# Editing a minibinder against CDAN1-interacting nuclease 1

The target is CDAN1-interacting nuclease 1 from Endopterygota.

Target sequence: MNRTFRSLGQEYEIKLYRELLSLGLAFRDEEHLRTYGYDKTPDFKLEIPVAVNGFIINWVESKALFANEEVHEEYFRHQYGSYCNRFGPGLVIYWFGFVESVVQSSDHQGLLIKDHFPSDVVHILPPKSLRDN

Starting binder: MDREAFDFLLDEVEAFAEGGEPFFLIVVDENISEEEAIEIAREVVEYLKEEKGYRISLEPVRAEIDGEPRLIFVFFKEDDSSEVAQEVIKRLKQ

Modelled complex:
């Protein structure tokens, strides 16, 4: 990383990394960042899926850009489709927003579309202390 | 001219030019003048045009990222991505 110029995408990936840690989520991130260009892997693969209003999320992708339908479909064709096939449904974050047609398309694509990491995630595993008696 | 910064940016913009991404965004450090940073970026774009025939446009944008004012360079391909890039630029200014 150069001190004069920095990738905006990398800055938002670091932001997302910190948010995942703060929520106590387990994920793989270092291997994906180091091999990202070769394997076309998501930014973060969750070790244990989470749910947002019943939608199961297995991975999270960060895009530091705005998405219209054309941009989104290009990424789906070249990236997100393979993530869904390999890992199941996931979350795509377009940090600078998206048009409604992207949301309408995303339901049949196995994608949740947001402009931030959702605060209302549900952990799948129950607490260990839930029932002893 | 900062040769390390030129070489880094050249590598990044060339990779962008050869890939399928519609645009590429760079955050410019606060310690370099806008004028000097733009000069470096324009030289990178001209070099790639002259040496490889890549047609890349640069739009400098001042935007607020996480509450901090930043200078952002939006690189985009002149032929296929101009309208989408203009929408990204508009959103960054908001």
């Amino acid at each position: 990383m150069n001190r004069t110029f920095r990738s905006l995408g990398q800055e938002y990936e670091i932001k997302l990394y910190r948010e995942l840690l703060s929520l106590g989520l387990a994920f793989r991130d270092e291997e994906h960042l180091r091999t990202y260009g070769y394997d076309k892997t998501p930014d973060f693969k969750l070790e244990i899926p989470v749910a947002v209003n019943g939608f199961i999320i297995n991975w999270v992708e960060s895009k530091a850009l705005f998405a219209n339908e054309e941009v989104h479909e290009e990424y789906f064709r070249h990236q997100y489709g393979s993530y869904c096939n390999r890992f199941g449904p996931g979350l795509v974050i377009y940090w600078f927003g998206f048009v409604e047609s992207v949301v309408q398309s995303s339901d049949h694509q196995g994608l949740l579309i947001k402009d931030h990491f959702p605060s209302d995630v549900v952990h799948i595993l129950p607490p260990k202390s839930l029932r002893d008696n | 001219m900062d040769r390390e910064a030129f070489d880094f940016l050249l590598d990044e913009v060339e990779a962008f030019a050869e890939g399928g991404e519609p645009f590429f965004l760079i955050v410019v450090d606060e310690n370099i003048s806008e004028e000097e940073a733009i000069e470096i970026a324009r030289e990178v774009v001209e070099y790639l045009k002259e040496e490889k025939g890549y047609r890349i446009s640069l739009e400098p944008v001042r935007a607020e990222i996480d509450g901090e004012p930043r200078l952002i360079f939006v690189f985009f391909k002149e032929d296929d991505s101009s309208e989408v890039a203009q929408e990204v630029i508009k959103r960054l200014k908001q």

All structures and binding changes described here are computed predictions, not laboratory measurements.

## E to V at position 4, V to I at position 88

Binder E4 only brushes target N2, while binder V88 rests against target F66. What comes of making both more hydrophobic?

Prediction: The calculation sees little difference, and the starting binder remains the working design. V4 makes no lasting contact, and I88 meets F66 as valine did, so the extra carbon appears to add little.

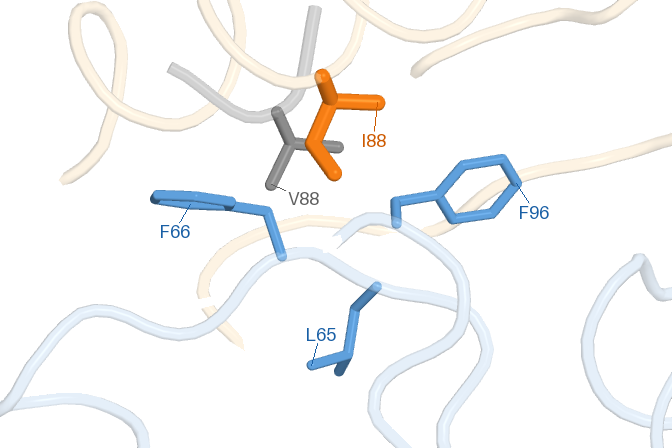
V to I at position 88 near target L65, F66 and F96, with the old side chain gray, the new one orange and target residues blue. Here and below, any dashes link polar atoms that lie close in one sampled model; the description keeps to bonds found in a majority of the models.

## L to A at position 9, L to W at 25, D to E at 66, R to K at 91

Binder L9 touches target F5, and L25 pairs its backbone with target L8. Binder D66 forms a salt bridge with target K15, and R91 lies against target F66. How does the interface take these changes?

Prediction: This candidate is expected to be a much weaker binder and is dropped. It cannot be placed reliably on the target. Tryptophan may crowd the paired strands, and alanine offers F5 less surface, but no edit is isolated.

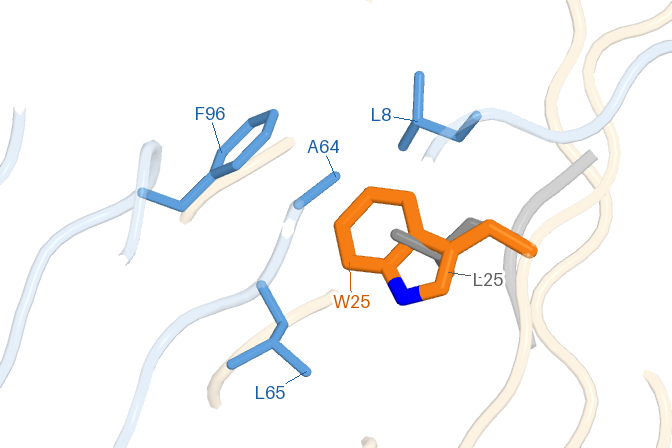
L to W at position 25, with target L8, A64, L65 and F96.

## E to L at position 4, F to I at 23, D to Y at 29, E to V at 87

Binder E4 grazes target N2, F23 touches target L65, and E87 meets target F66. Binder D29 contacts target R3, bonds to T4 through the backbone and forms a salt bridge with R6. Can hydrophobic and aromatic replacements serve here?

Prediction: The calculation strongly disfavors them, and the working design stands. No dependable complex emerges. Tyrosine cannot pair charges with R6, which is one plausible cost among the four edits.

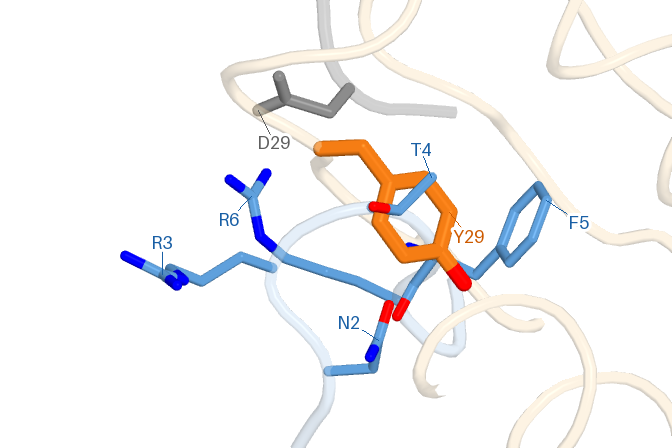
D to Y at position 29, overlaid on the earlier design's pose, with target N2, R3, T4, F5 and R6.

## L to I at position 25, L to Y at position 92

Binder L25, on the first strand, touches target L8 and shares backbone hydrogen bonds with it. Binder L92, on the last helix, touches target F96. What do a branched residue and a ring do here?

Prediction: The pair is expected to help, and both edits enter the working design. I25 keeps the L8 contacts. Y92 reaches target L65 as well as F96 and hydrogen-bonds to the backbone of target A64, although binder F23 loses L65. Isoleucine suits strands, and tyrosine combines a nonpolar face with a polar tip, so either could contribute.

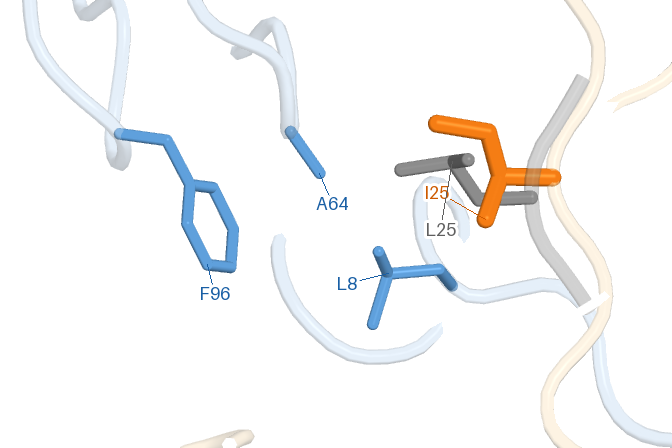
L to I at position 25, with target L8, A64 and F96.

## A to F at position 5, E to I at position 87

Binder A5 sits against target T4 and F5, and binder E87 now hydrogen-bonds to target N68. Does more nonpolar surface help?

Prediction: Much weaker binding is expected, so neither edit is kept. The binder's placement becomes uncertain. A ring may not fit where alanine sat, and isoleucine cannot make the side-chain bond to N68.

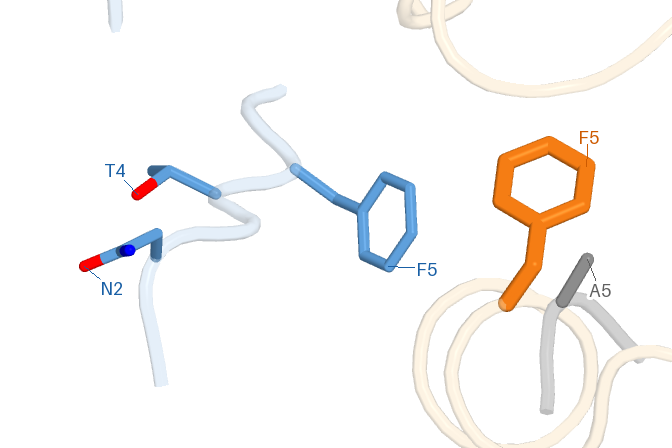
A to F at position 5, with target N2, T4 and F5.

## L to I at position 9, V to P at position 84

Binder L9 touches target F5, while V84, in the last helix, skims target N68, E70 and V71. How do an isomer and a proline fare?

Prediction: They are disfavored by the calculation and set aside. I9 keeps F5 and P84 meets target E70. Binder F8 gains target R6 and F23 regains L65, but A5 loses T4. Both new residues suit helices less well than leucine, which may matter more than the added contacts.

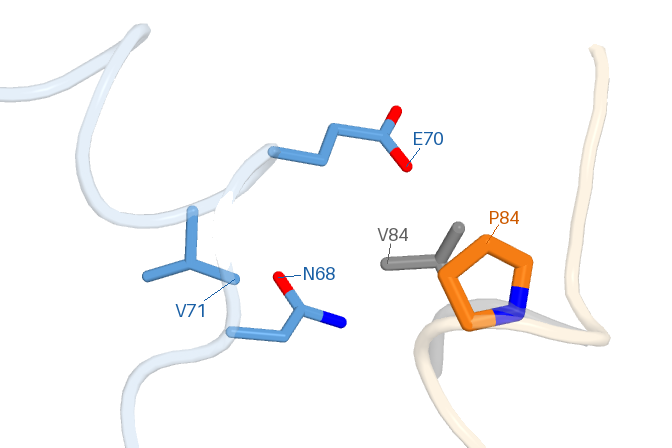
V to P at position 84, with target N68, E70 and V71.

## F to W at position 8, E to L at 21, V to I at 28, R to F at 91

Binder F8 touches target N2 and F5, V28 also touches F5, and R91 meets target F66. Binder E21 forms a salt bridge with target K63 and hydrogen bonds with Y75 and Q79. What follows from this more hydrophobic set?

Prediction: It is expected to hurt badly, and the working design is unchanged. No reliable binding arrangement is found. Leucine cannot replace the polar bonds of E21, and larger neighbors could crowd F5.

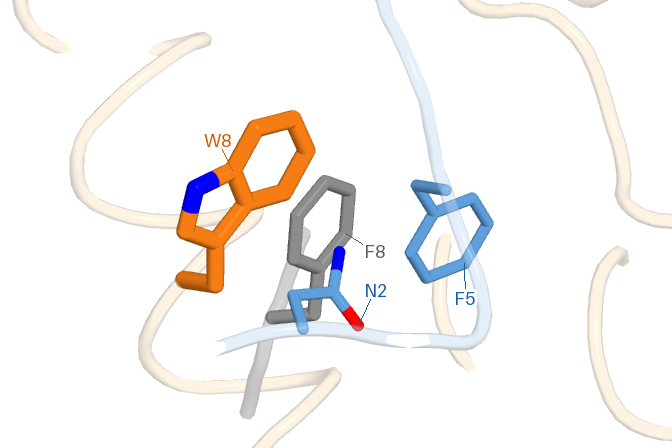
F to W at position 8, with target N2 and F5.

## D to I at position 66, R to M at position 91

In the working design, binder D66 hydrogen-bonds to target Y12, and R91 lies against target F66. Are their charges dispensable?

Prediction: The candidate is expected to be a weaker binder and is not retained. I66 contacts target E11, Y12 and K15, and binder V27 gains E11. However, M91 leaves F66, and binder E21 loses its bonds to target K63, Y75 and Q79. The new nonpolar contacts apparently do not cover these losses.

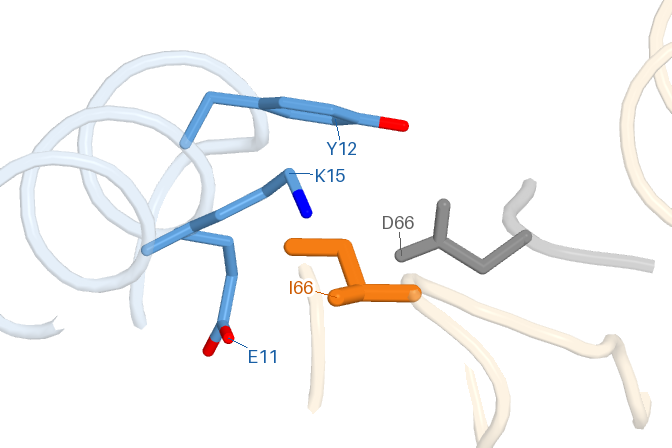
D to I at position 66, with target E11, Y12 and K15.

## E to Q at position 4, E to F at position 87

Binder E4 lightly touches target N2, and E87 hydrogen-bonds to target N68. What happens without these acids?

Prediction: Computed binding stays about level, and the working design stays too. Q4 remains marginal, while F87 lies against target F66 and N68. The ring may compensate for the hydrogen bond, which does not seem essential.

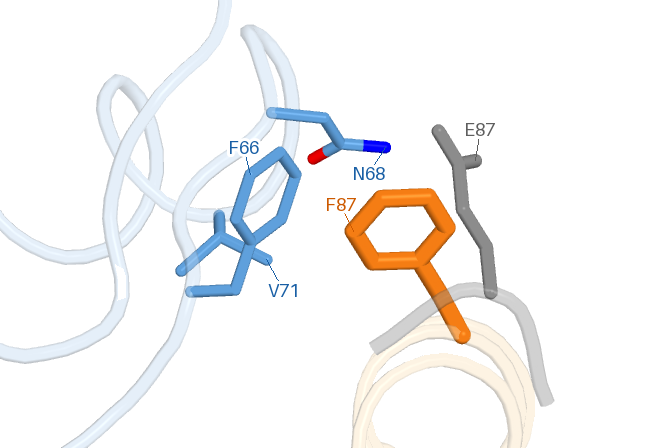
E to F at position 87, with target F66, N68 and V71.

## I to E at position 26, F to Q at position 73

Binder I26 and F73, on the first and third strands, both touch target F5. Can polar side chains take their places?

Prediction: The calculation disfavors this candidate, which is discarded. E26 contacts target R6 and hydrogen-bonds to its backbone, while Q73 scarcely reaches F5. The likely cost is the loss of hydrophobic cover around that ring.

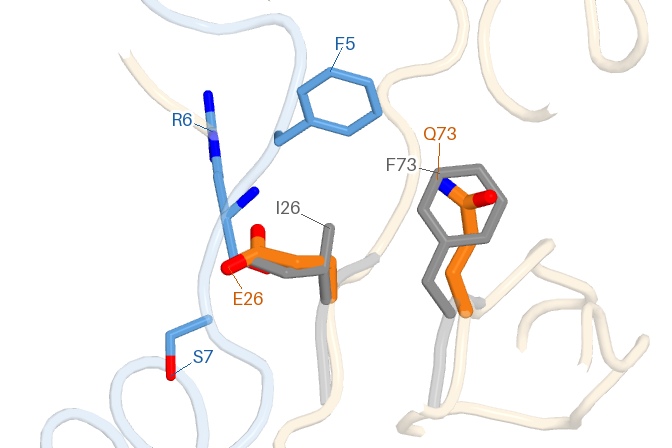
I to E at position 26 and F to Q at position 73, with target F5, R6 and S7.

## E to R at position 4, E to A at 21, F to P at 24, V to A at 84

Binder E21 bonds to target K63, Y75 and Q79, and F24 touches target S7. Binder E4 and V84 make only glancing contacts, near target N2 and V71 respectively. Where does this combination lead?

Prediction: Weaker binding is expected, so these edits are left behind. A21 and P24 lose steady contact, while R4 and A84 stay peripheral. Binder D2 gains a hydrogen bond to target T4, and F8 trades target N2 for R6. Losing the E21 bonds and putting proline in a strand are both plausible costs.

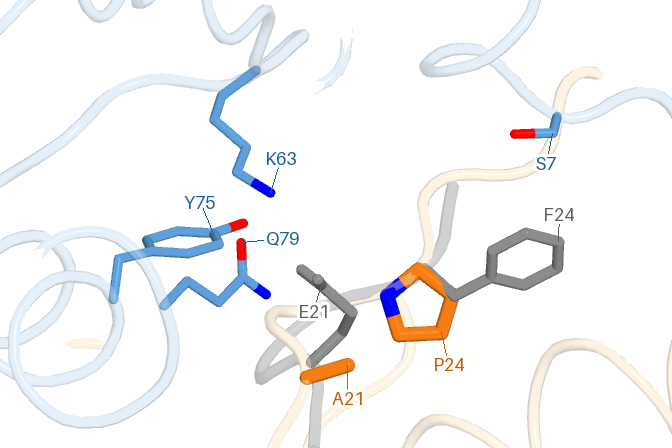
E to A at position 21 and F to P at position 24, with target S7, K63, Y75 and Q79.

## V to P at position 27, D to G at position 66

Binder V27 touches target L8 and pairs its backbone with target R6. Binder D66 hydrogen-bonds to target Y12. What do proline and glycine bring?

Prediction: This candidate is heavily disfavored and goes no further. The model cannot settle on a trustworthy complex. Proline has no backbone NH to donate, so it probably disrupts strand pairing, while glycine removes the side chain that reached Y12.

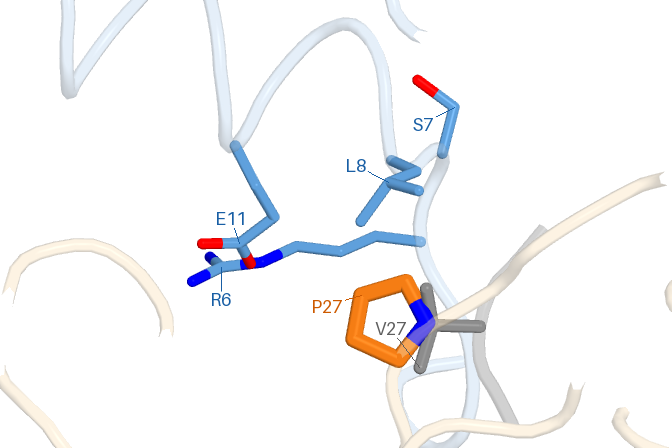
V to P at position 27, with target R6, S7, L8 and E11.

## F to H at position 8, L to T at position 9

Binder F8 and L9, in the first helix, both touch target F5, and F8 also meets target N2. Would more polar residues suit them?

Prediction: The edits are expected to hurt and are not carried forward. H8 hydrogen-bonds to target R3 instead. T9 keeps F5, but binder A5 loses target T4 and F5. Again, a new polar bond seems a poor exchange for enclosing F5.

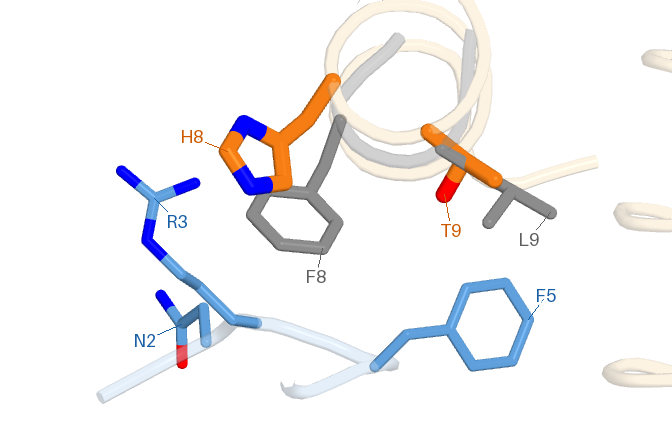
F to H at position 8 and L to T at position 9, with target N2, R3 and F5.

## R to E at position 70, F to Y at position 76

On the binder's third strand, R70 lies near target R6, and F76 has no regular target contact. What follows from a charge reversal and an added hydroxyl?

Prediction: The candidate is expected to be a stronger binder and becomes the working design. Binder E70 forms a salt bridge with R6, while Y76 stays off the target. Binder F23 regains target L65 and I26 meets S7, though E21 approaches the like-charged target E61. Turning repulsion into attraction is the likeliest explanation, but that edit is not tested alone.

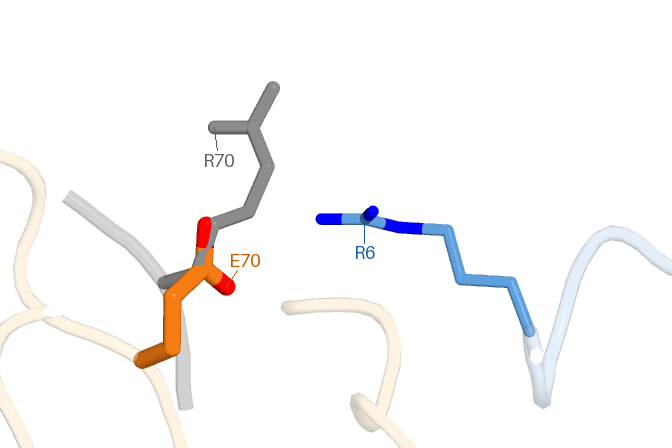
R to E at position 70, with target R6.

## E to M at position 4, A to L at 5, E to R at 21, I to V at 32

Binder E4 grazes target N2, A5 touches target T4 and F5, and I32 touches T4. Binder E21 bonds to target K63, Y75 and Q79, with E61 nearby. Does another charge reversal pay in this company?

Prediction: A far weaker binder is expected, and the set is rejected. M4 and R21 make no lasting contacts. L5 adds target R3, V32 shifts to it, and binder D2 and N31 bond to it, while F73 loses target F5. Forfeiting the E21 bonds probably hurts, and leucine may displace the target's N-terminal segment.

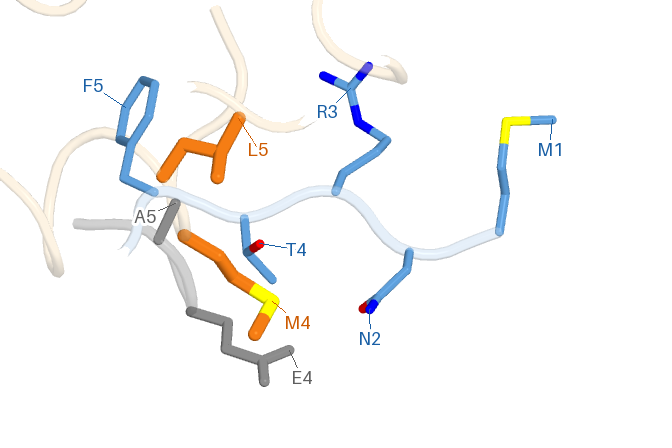
A to L at position 5 and E to M at position 4, with target M1, N2, R3, T4 and F5.

## F to M at position 16, V to I at 27, I to M at 40, P to E at 69

Binder V27 pairs with the backbone of target R6 and touches R6 and L8. Binder I40, in the second helix, meets target F5. Binder F16 and P69 have no steady target contact. What is their combined effect?

Prediction: The calculation favors this candidate, and all four edits join the working design. I27 and M40 preserve the earlier contacts, while M16 and E69 stay off the target. Binder I65 gains target Y12, D66 forms a salt bridge with K15, and V84 meets target E70. Binder E21 leaves E61, and F24 and I26 lose S7. A subtle repositioning is possible, but the contacts single out no edit.

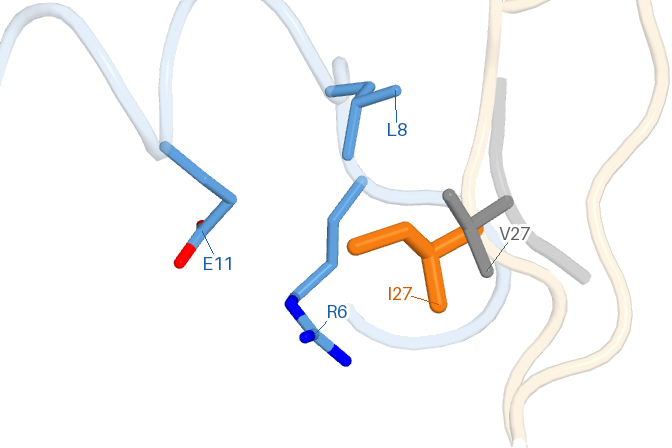
V to I at position 27, with target R6, L8 and E11.

## F to L at position 23, D to E at position 66

Binder F23 touches target L65, and D66 pairs its charge with target K15. How much do two conservative edits matter?

Prediction: They are expected to hurt greatly, and neither is adopted. E66 keeps the salt bridge and adds a hydrogen bond to target Y12. However, L23 and binder Y92 both lose L65, and V84 loses target E70. Uncovering L65 may be the cost, although glutamate at 66 also appeared in an earlier, strongly disfavored candidate.

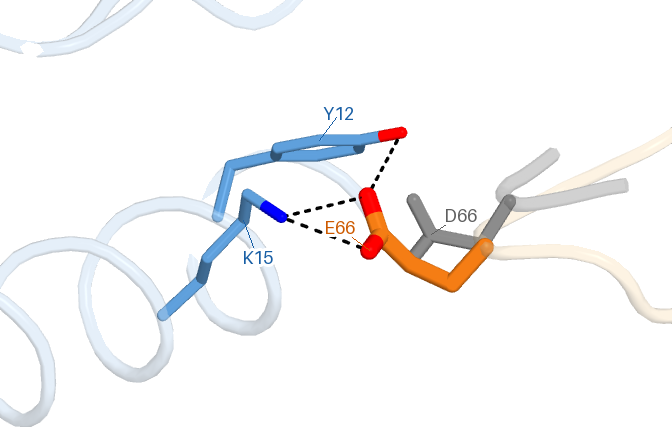
D to E at position 66, with target Y12 and K15.

## The final design

The best design overall carries M16, I25, I27, M40, E69, E70, Y76 and Y92. It is expected to be a much stronger binder than the starting design, and its interface is modelled with confidence.

Final binder: MDREAFDFLLDEVEAMAEGGEPFFIIIVDENISEEEAIEMAREVVEYLKEEKGYRISLEPVRAEIDGEEELIFVFYKEDDSSEVAQEVIKRYKQ

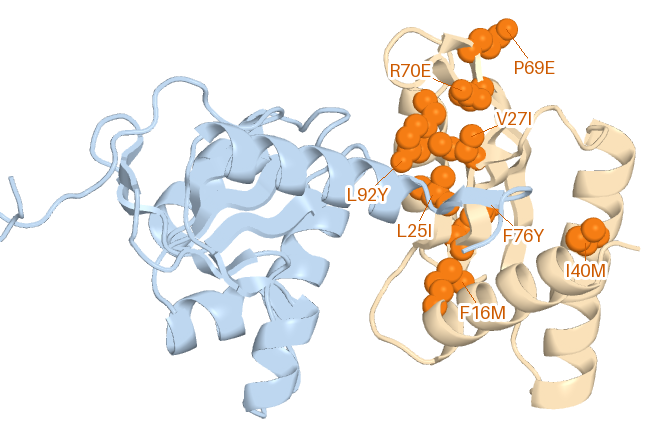
The final complex, with the target pale blue, the binder pale orange and side chains that differ from the start as orange spheres.

## What does this target want from a binder?

The predictions favor a binder strand that pairs with the target's N-terminal segment, joining binder positions 25, 27 and 29 to target L8, R6 and T4. Isoleucine suits 25 and 27. Target F5 is best enclosed by nonpolar side chains, here binder A5, F8, L9, I26, V28, A37 and M40, with position 5 kept small.

A second hydrophobic patch, target L65, F66 and F96, is served by binder F23, R91 and Y92, whose hydroxyl can also reach the backbone of target A64. Binder I65 covers target L8, Y12 and F96. Around these patches, the calculation favors acids: binder E21 toward target Y75 and Q79, D66 toward K15, and E70 near R6. Binder position 4 tolerates valine or glutamine, and 87 accepts phenylalanine.

The predictions argue against proline in the pairing strand, polar or much bulkier residues around target F5, and replacing binder E21, F23 or D66. Because the edits always come in groups, these preferences are inferences about individual positions.